An aspartate stood out on the target's surface, a negative charge on a helix with leucines close by. The target was tetratricopeptide repeat protein 32-like isoform X3 from Schistocerca, possibly just one domain of it, and the binder was a 68-residue miniprotein.

Target sequence: MTSTNERRQLEMELTDLIDAENLRGKDAALAYNNRGHLRYLQVNFDGAIEDYDKAIANDPDLAVAYYNRGTVFYRLGKFEDALTDMEQAVRLEAKNGEFAEGLTACLTKKNQVIAK

Starting binder: SINYFLFKPKGNLTPEEKKLYLKFAKEYAAKHHRPALVIVLLKIFFPPDDEEVQEVIEELKEMLAEEQ

Every structure and binding outcome here came from computation, not experiment.

The aspartate was the target's Asp27. In the starting model it took a hydrogen bond from the binder's Tyr28 and a salt bridge from the binder's Arg34. The binder's third helix lay across the target's Leu10, Leu14, Leu30 and Leu38. Each step mutated the baseline, the best design up to that point.

## Step 1: positions 28 and 45

Methionine in place of Tyr28 and glutamine in place of Phe45: a far worse binder, by prediction. No reliable pose emerged. Tyr28, in the second helix, had bonded to the target's Asp27 and rested on its Leu30, whereas Phe45 only grazed the target's Asn34. Losing the hydroxyl was therefore the likelier cause. The baseline stayed.

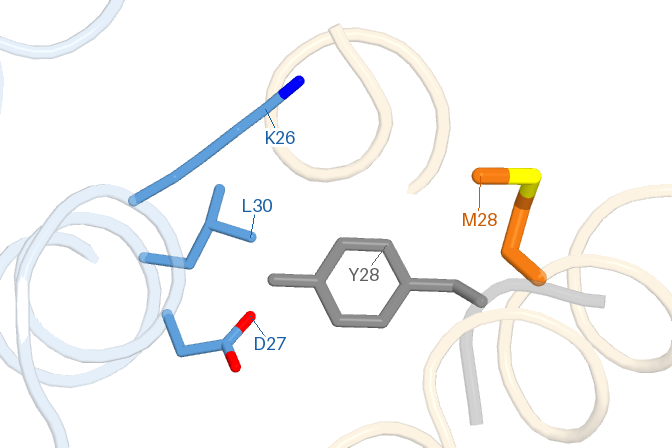
Methionine in place of Tyr28 near the target's Lys26, Asp27 and Leu30, with the old side chain gray, the new one orange and target residues blue. Each close-up shows one of several predicted models, with close polar atoms joined by dashes; some don't hold up in repeat predictions, and the text doesn't count them.

## Step 2: positions 7, 10 and 34

The variant with lysine in place of Phe7, arginine in place of Lys10 and glutamine in place of Arg34 was predicted to engage the target less strongly than the baseline did. Loop position 7 traded packing on the target's Val64 for a salt bridge to its Glu93, and Arg10 reached the target's Asn96. Gln34 lost the salt bridges to the target's Glu21 and Asp27. The new contacts apparently did not cover the losses, and nothing was kept.

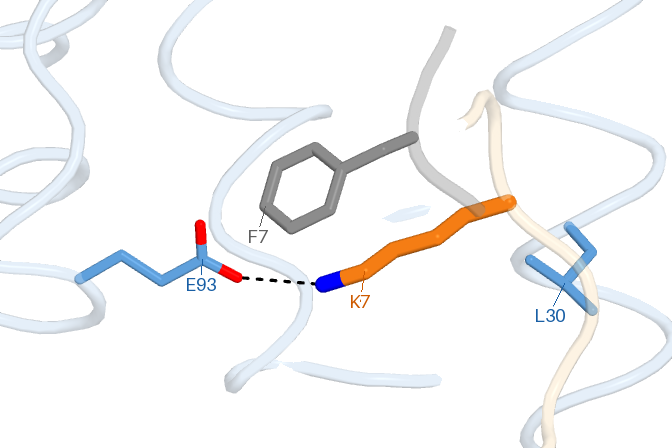
Lysine in place of Phe7 near the target's Leu30 and Glu93, with the old binder laid onto the new pose.

## Step 3: positions 41 and 48

With methionine in place of Leu41 and asparagine in place of Pro48, predicted binding weakened. Met41, in the third helix, held the target's Leu30 but lost its Asn34, perhaps because a flexible, unbranched chain fitted less snugly. Position 48 skimmed the target's Glu6 either way. Both mutations were dropped.

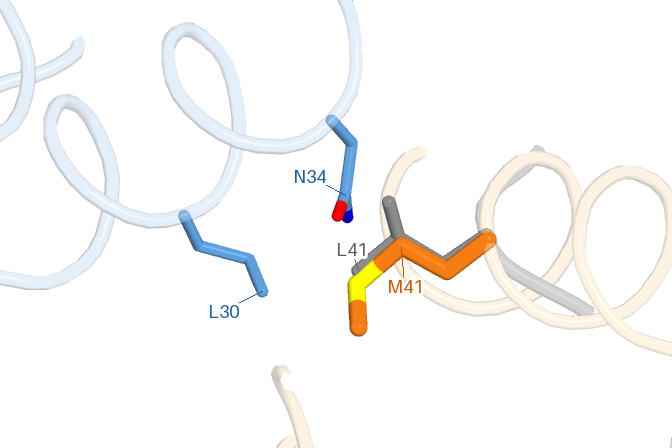
Methionine in place of Leu41 beside the target's Leu30 and Asn34.

## Step 4: positions 7 and 41

Tyrosine in place of Phe7 and isoleucine in place of Leu41 strengthened modelled binding. Tyr7 kept the target's Val64 and added its Leu30, while Ile41 made the same contacts as leucine had. The binder's His32 also gained a hydrogen bond to the target's Asp27, suggesting a subtly better seating. The pair entered the baseline together.

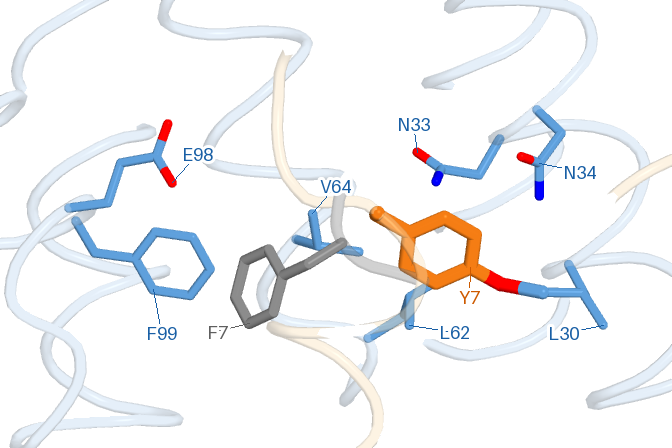
Tyrosine in place of Phe7 among target residues including Leu30, Val64, Glu98 and Phe99.

## Step 5: positions 3, 4 and 45

Next came proline in place of Asn3, lysine in place of Tyr4 and serine in place of Phe45, which left predicted binding about the same. None of these positions had been a firm contact. The binder's Lys8 and Lys10 picked up the target's His37 and Glu98, possibly offsetting the loss of the His32 hydrogen bond and of Ile41's packing on the target's Leu30. The baseline stood.

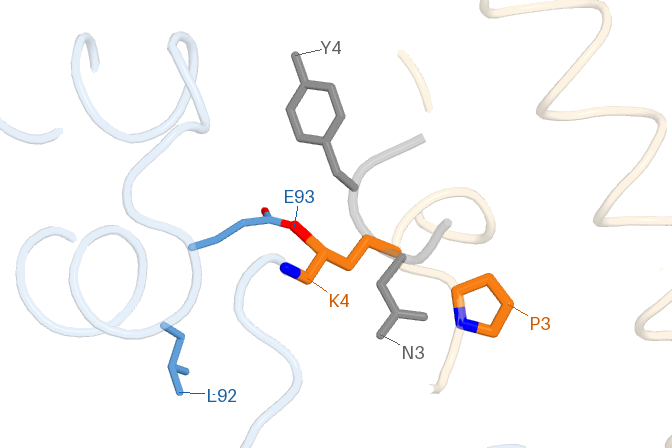
Lysine in place of Tyr4 and proline in place of Asn3 near the target's Leu92 and Glu93, with the old binder laid onto the new pose.

## Step 6: positions 7 and 36

Histidine in place of Tyr7 and tryptophan in place of Ala36: a much poorer predicted binder. The complex could not be modelled with confidence. A smaller, more polar ring may have suited the target's Leu30 and Val64 poorly, or tryptophan may have crowded its Leu17 and Glu21, which Ala36 had just brushed. Neither was retained.

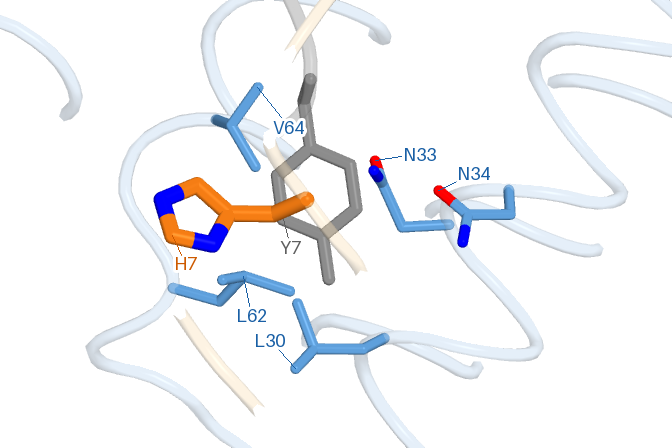
Histidine in place of Tyr7 near the target's Leu30, Leu62 and Val64.

## Step 7: positions 3, 7 and 41

Carrying glutamine in place of Asn3, phenylalanine in place of Tyr7 and leucine in place of Ile41, the binder engaged the target less strongly in the model. Positions 6, 7 and 41 all lost their packing on the target's Leu30, and the His32 hydrogen bond vanished. Since position 3 remained marginal, undoing step 4 seemed the likely cause. The baseline was unchanged.

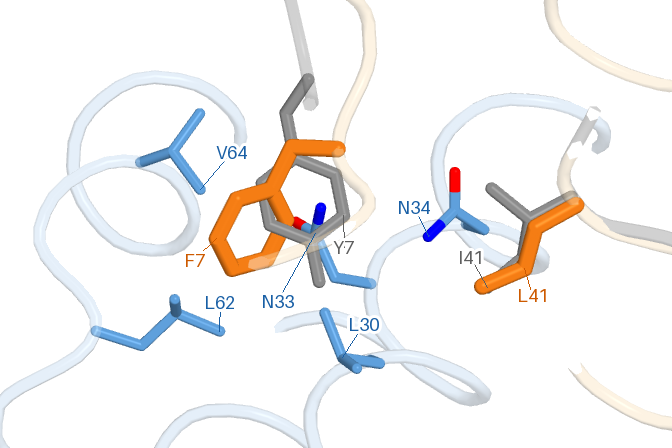
Phenylalanine in place of Tyr7 and leucine in place of Ile41 around the target's Leu30, Asn34 and Val64.

## Step 8: positions 4, 6 and 28

With leucine in place of Tyr4, alanine in place of Leu6 and tryptophan in place of Tyr28, predicted binding weakened sharply. No dependable pose remained. Tyr4 had been peripheral, but Leu6 and Tyr28 had both covered the target's Leu30, and the bulkier tryptophan had no hydroxyl for its Asp27. The effects could not be separated, and all three were discarded.

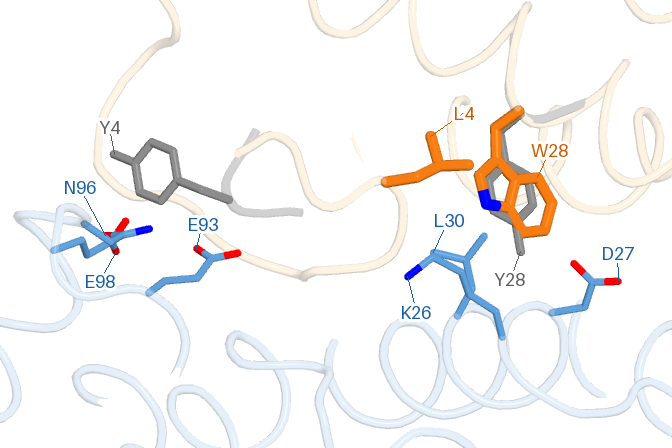
Tryptophan in place of Tyr28 and leucine in place of Tyr4 near the target's Asp27, Leu30 and Glu93, with the variant laid onto the earlier pose.

## Step 9: positions 6 and 36

Valine in place of Leu6 and phenylalanine in place of Ala36 greatly weakened computed binding. Again the pose was uncertain. Valine shortened the side chain lying on the target's Leu30 and is a poorer helix former. A second setback with an aromatic at position 36 also hinted at crowding beside the target's Leu17. The baseline held.

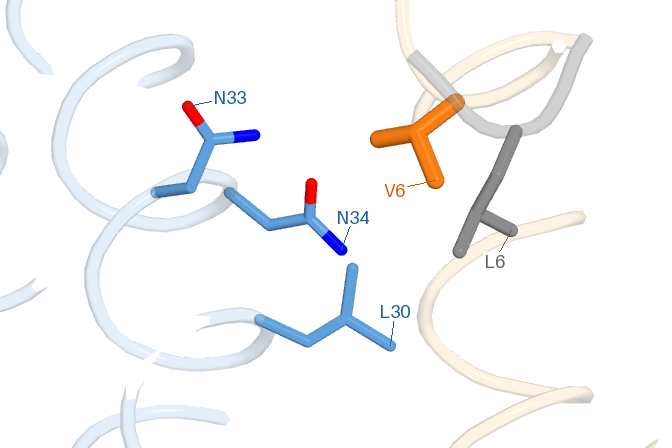
Valine in place of Leu6 near the target's Leu30, Asn33 and Asn34.

## Step 10: positions 2, 6 and 40

Then came phenylalanine in place of Ile2, alanine in place of Leu6 and leucine in place of Val40, which improved predicted binding. Ala6 gave up the target's Leu30 but made a backbone hydrogen bond to its Asn33, and the binder's Lys10 made one to the target's Glu98. The smaller residue may have let the chain settle closer.

The longer Leu40 packed on the target's Glu13 and Leu14, where valine had met its Leu14 and Leu17. The binder's Lys43 lost its salt bridge to that glutamate, and Phe2 made no lasting contact. All three were carried forward, which suggested that Ala6 alone did not explain step 8.

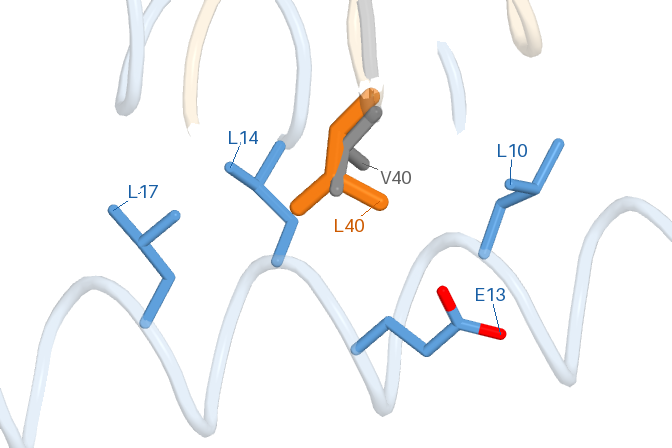
Leucine in place of Val40 against the target's Leu10, Glu13, Leu14 and Leu17.

## Step 11: positions 4 and 20

Lysine in place of Tyr4 and glutamate in place of Leu20: a better binder, as modelled. Neither position held the target before or after, and Ile41 lost its packing on the target's Asn34, so the contacts did not explain the gain. Both mutations joined the baseline.

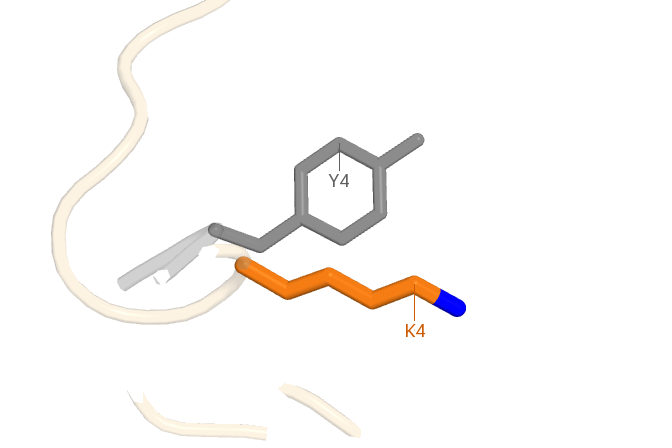
Lysine in place of Tyr4, with no target residue close enough to draw.

## Step 12: positions 7 and 48

The variant with leucine in place of Tyr7 and aspartate in place of Pro48 was expected to bind less strongly than the baseline. By now Tyr7 lay against the target's Val64, Asn96, Glu98 and Phe99 and hydrogen-bonded to that glutamate. Leu7 shifted to the target's Asn34 and His37, with backbone bonds to its Asn33 and Asn68, and Lys10 lost its hold. Asp48 brought a like charge near the target's Glu6. Either change could have hurt, and neither was kept.

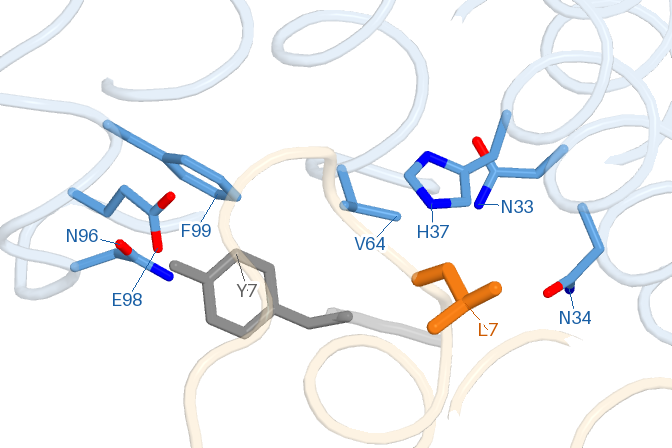
Leucine in place of Tyr7 among target residues including Asn34, His37, Val64 and Glu98.

## Step 13: positions 10 and 28

With proline in place of Lys10 and glutamate in place of Tyr28, computed binding fell steeply. Pro10, which has no backbone amide hydrogen, lost the target's Glu98. Glu28 lost the target's Asp27 and Leu30, probably repelled by the aspartate. The hydrogen bonds from the binder's Tyr7 and His32 went too. The baseline remained.

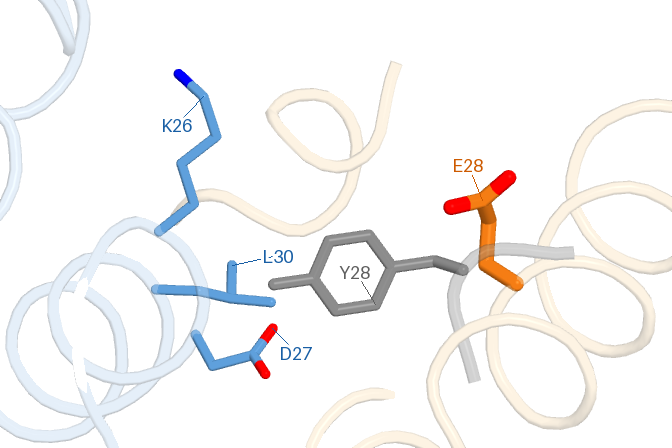
Glutamate in place of Tyr28 near the target's Lys26, Asp27 and Leu30.

## Step 14: positions 28 and 47

Phenylalanine in place of Tyr28 and arginine in place of Pro47 weakened predicted binding. Phe28 still covered the target's Leu30 but could not bond to the side chain or backbone of its Asp27, and extra packing elsewhere did not compensate. Pro47 had merely brushed the target's Met1, so the missing hydroxyl was the probable cause. The pair was set aside.

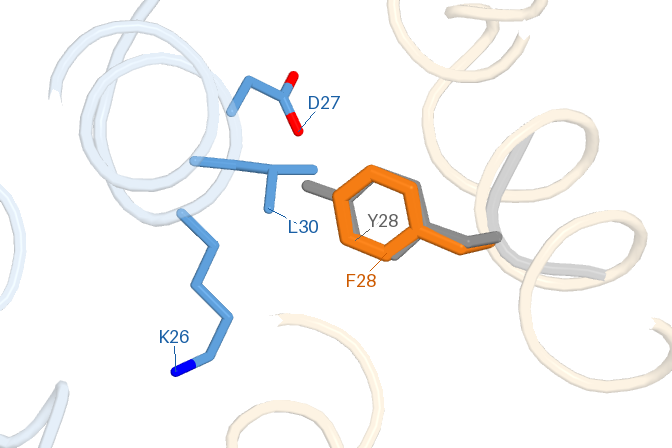
Phenylalanine in place of Tyr28 beside the target's Lys26, Asp27 and Leu30.

## Step 15: positions 34 and 36

Next were glutamine in place of Arg34 and lysine in place of Ala36, which left modelled binding roughly level. Arginine's salt bridges and packing gave way to a hydrogen bond with the target's Glu21. Lys36 lay along the target's Leu17, perhaps compensating with a flexible chain that fitted where rigid rings had not. The baseline was retained.

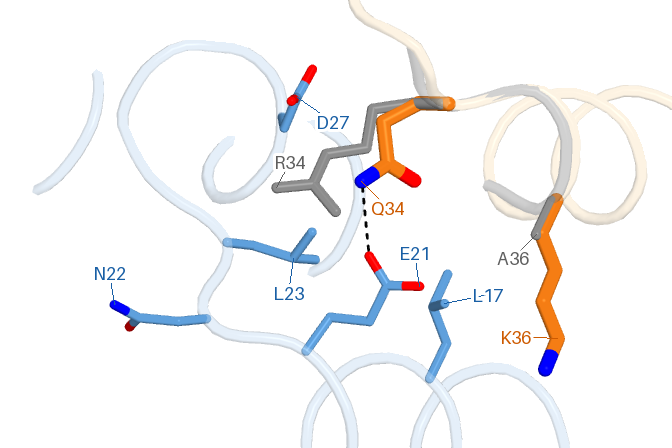
Glutamine in place of Arg34 and lysine in place of Ala36 near the target's Leu17, Glu21 and Asp27.

## Step 16: positions 7, 32 and 40

Methionine in place of Tyr7, phenylalanine in place of His32 and alanine in place of Leu40: a far worse predicted binder. Met7 kept most of the packing but lost the hydrogen bond to the target's Glu98, as did Lys10. Phe32 could not bond to the target's Asp27, and Ala40 hardly reached its Leu14. Lys43 regained its salt bridge, apparently too little against these losses. Nothing was carried forward.

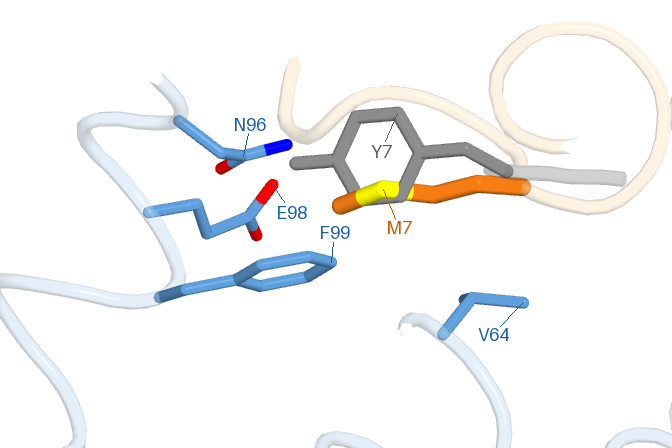
Methionine in place of Tyr7 beside the target's Val64, Asn96, Glu98 and Phe99.

## Step 17: positions 6 and 7

The variant with methionine in place of Ala6 and histidine in place of Tyr7 engaged the target less strongly, by prediction. Met6 packed on the target's Leu30 and Leu62. His7 still bonded to the target's Glu98 and touched its Val64 and Phe99, exchanging its Asn96 for its Tyr67. The contacts offered no clear reason for the decline, and the baseline stayed.

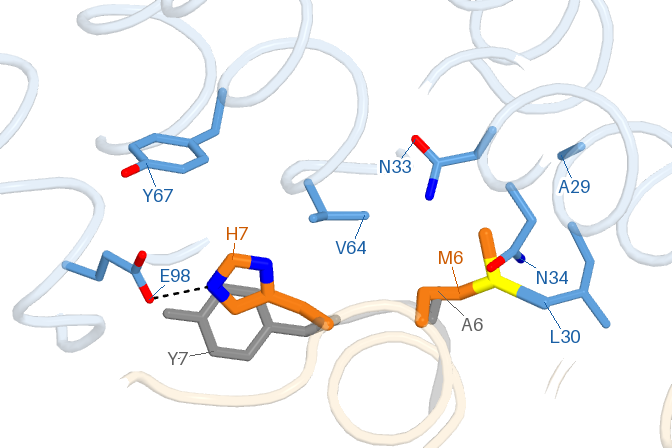
Histidine in place of Tyr7 and methionine in place of Ala6 near the target's Leu30, Val64, Tyr67 and Glu98.

## The best design

The step 11 design finished best, with a confidently modelled interface and far better predicted binding than the start. It carried Phe2, Lys4, Ala6, Tyr7, Glu20, Leu40 and Ile41. In its final model, Phe2 did pack on the target's Lys26, Leu30 and Leu62.

Final binder: SFNKFAYKPKGNLTPEEKKEYLKFAKEYAAKHHRPALVILILKIFFPPDDEEVQEVIEELKEMLAEEQ

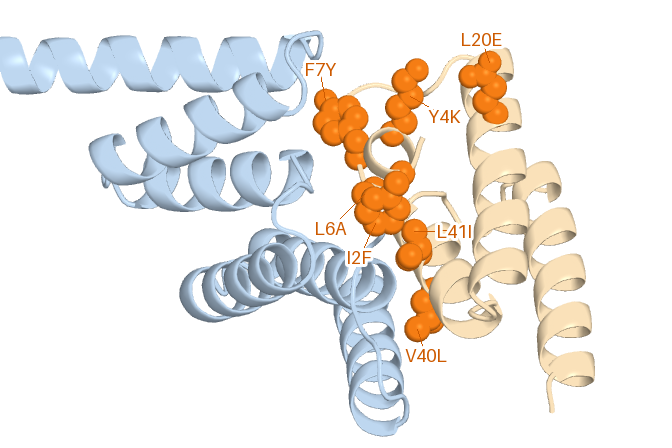
The whole final complex, with the target pale blue, the binder pale orange and side chains that differ from the start as orange spheres.

## What the target wanted

Around the target's Asp27, the predictions favored hydrogen-bond donors: His32 and especially Tyr28, whose ring also covered the target's Leu30. Arg34 added salt bridges, though glutamine was tolerated alongside Lys36. At the target's Val64, Glu98 and Phe99, they favored Tyr7, combining a broad ring with a hydroxyl, supported by the backbone of Lys10. Along the target's leucines, they favored aliphatic Leu37, Leu40, Ile41 and Ile44 in the third helix. A small residue at position 6 worked in the company of Phe2 and Leu40.

The predictions disfavored replacing either Tyr7 or Tyr28, aromatics at position 36, proline at 10, alanine at 40, and acids facing the target's Asp27 or Glu6. Each was tested alongside other mutations, so these preferences remained inferences.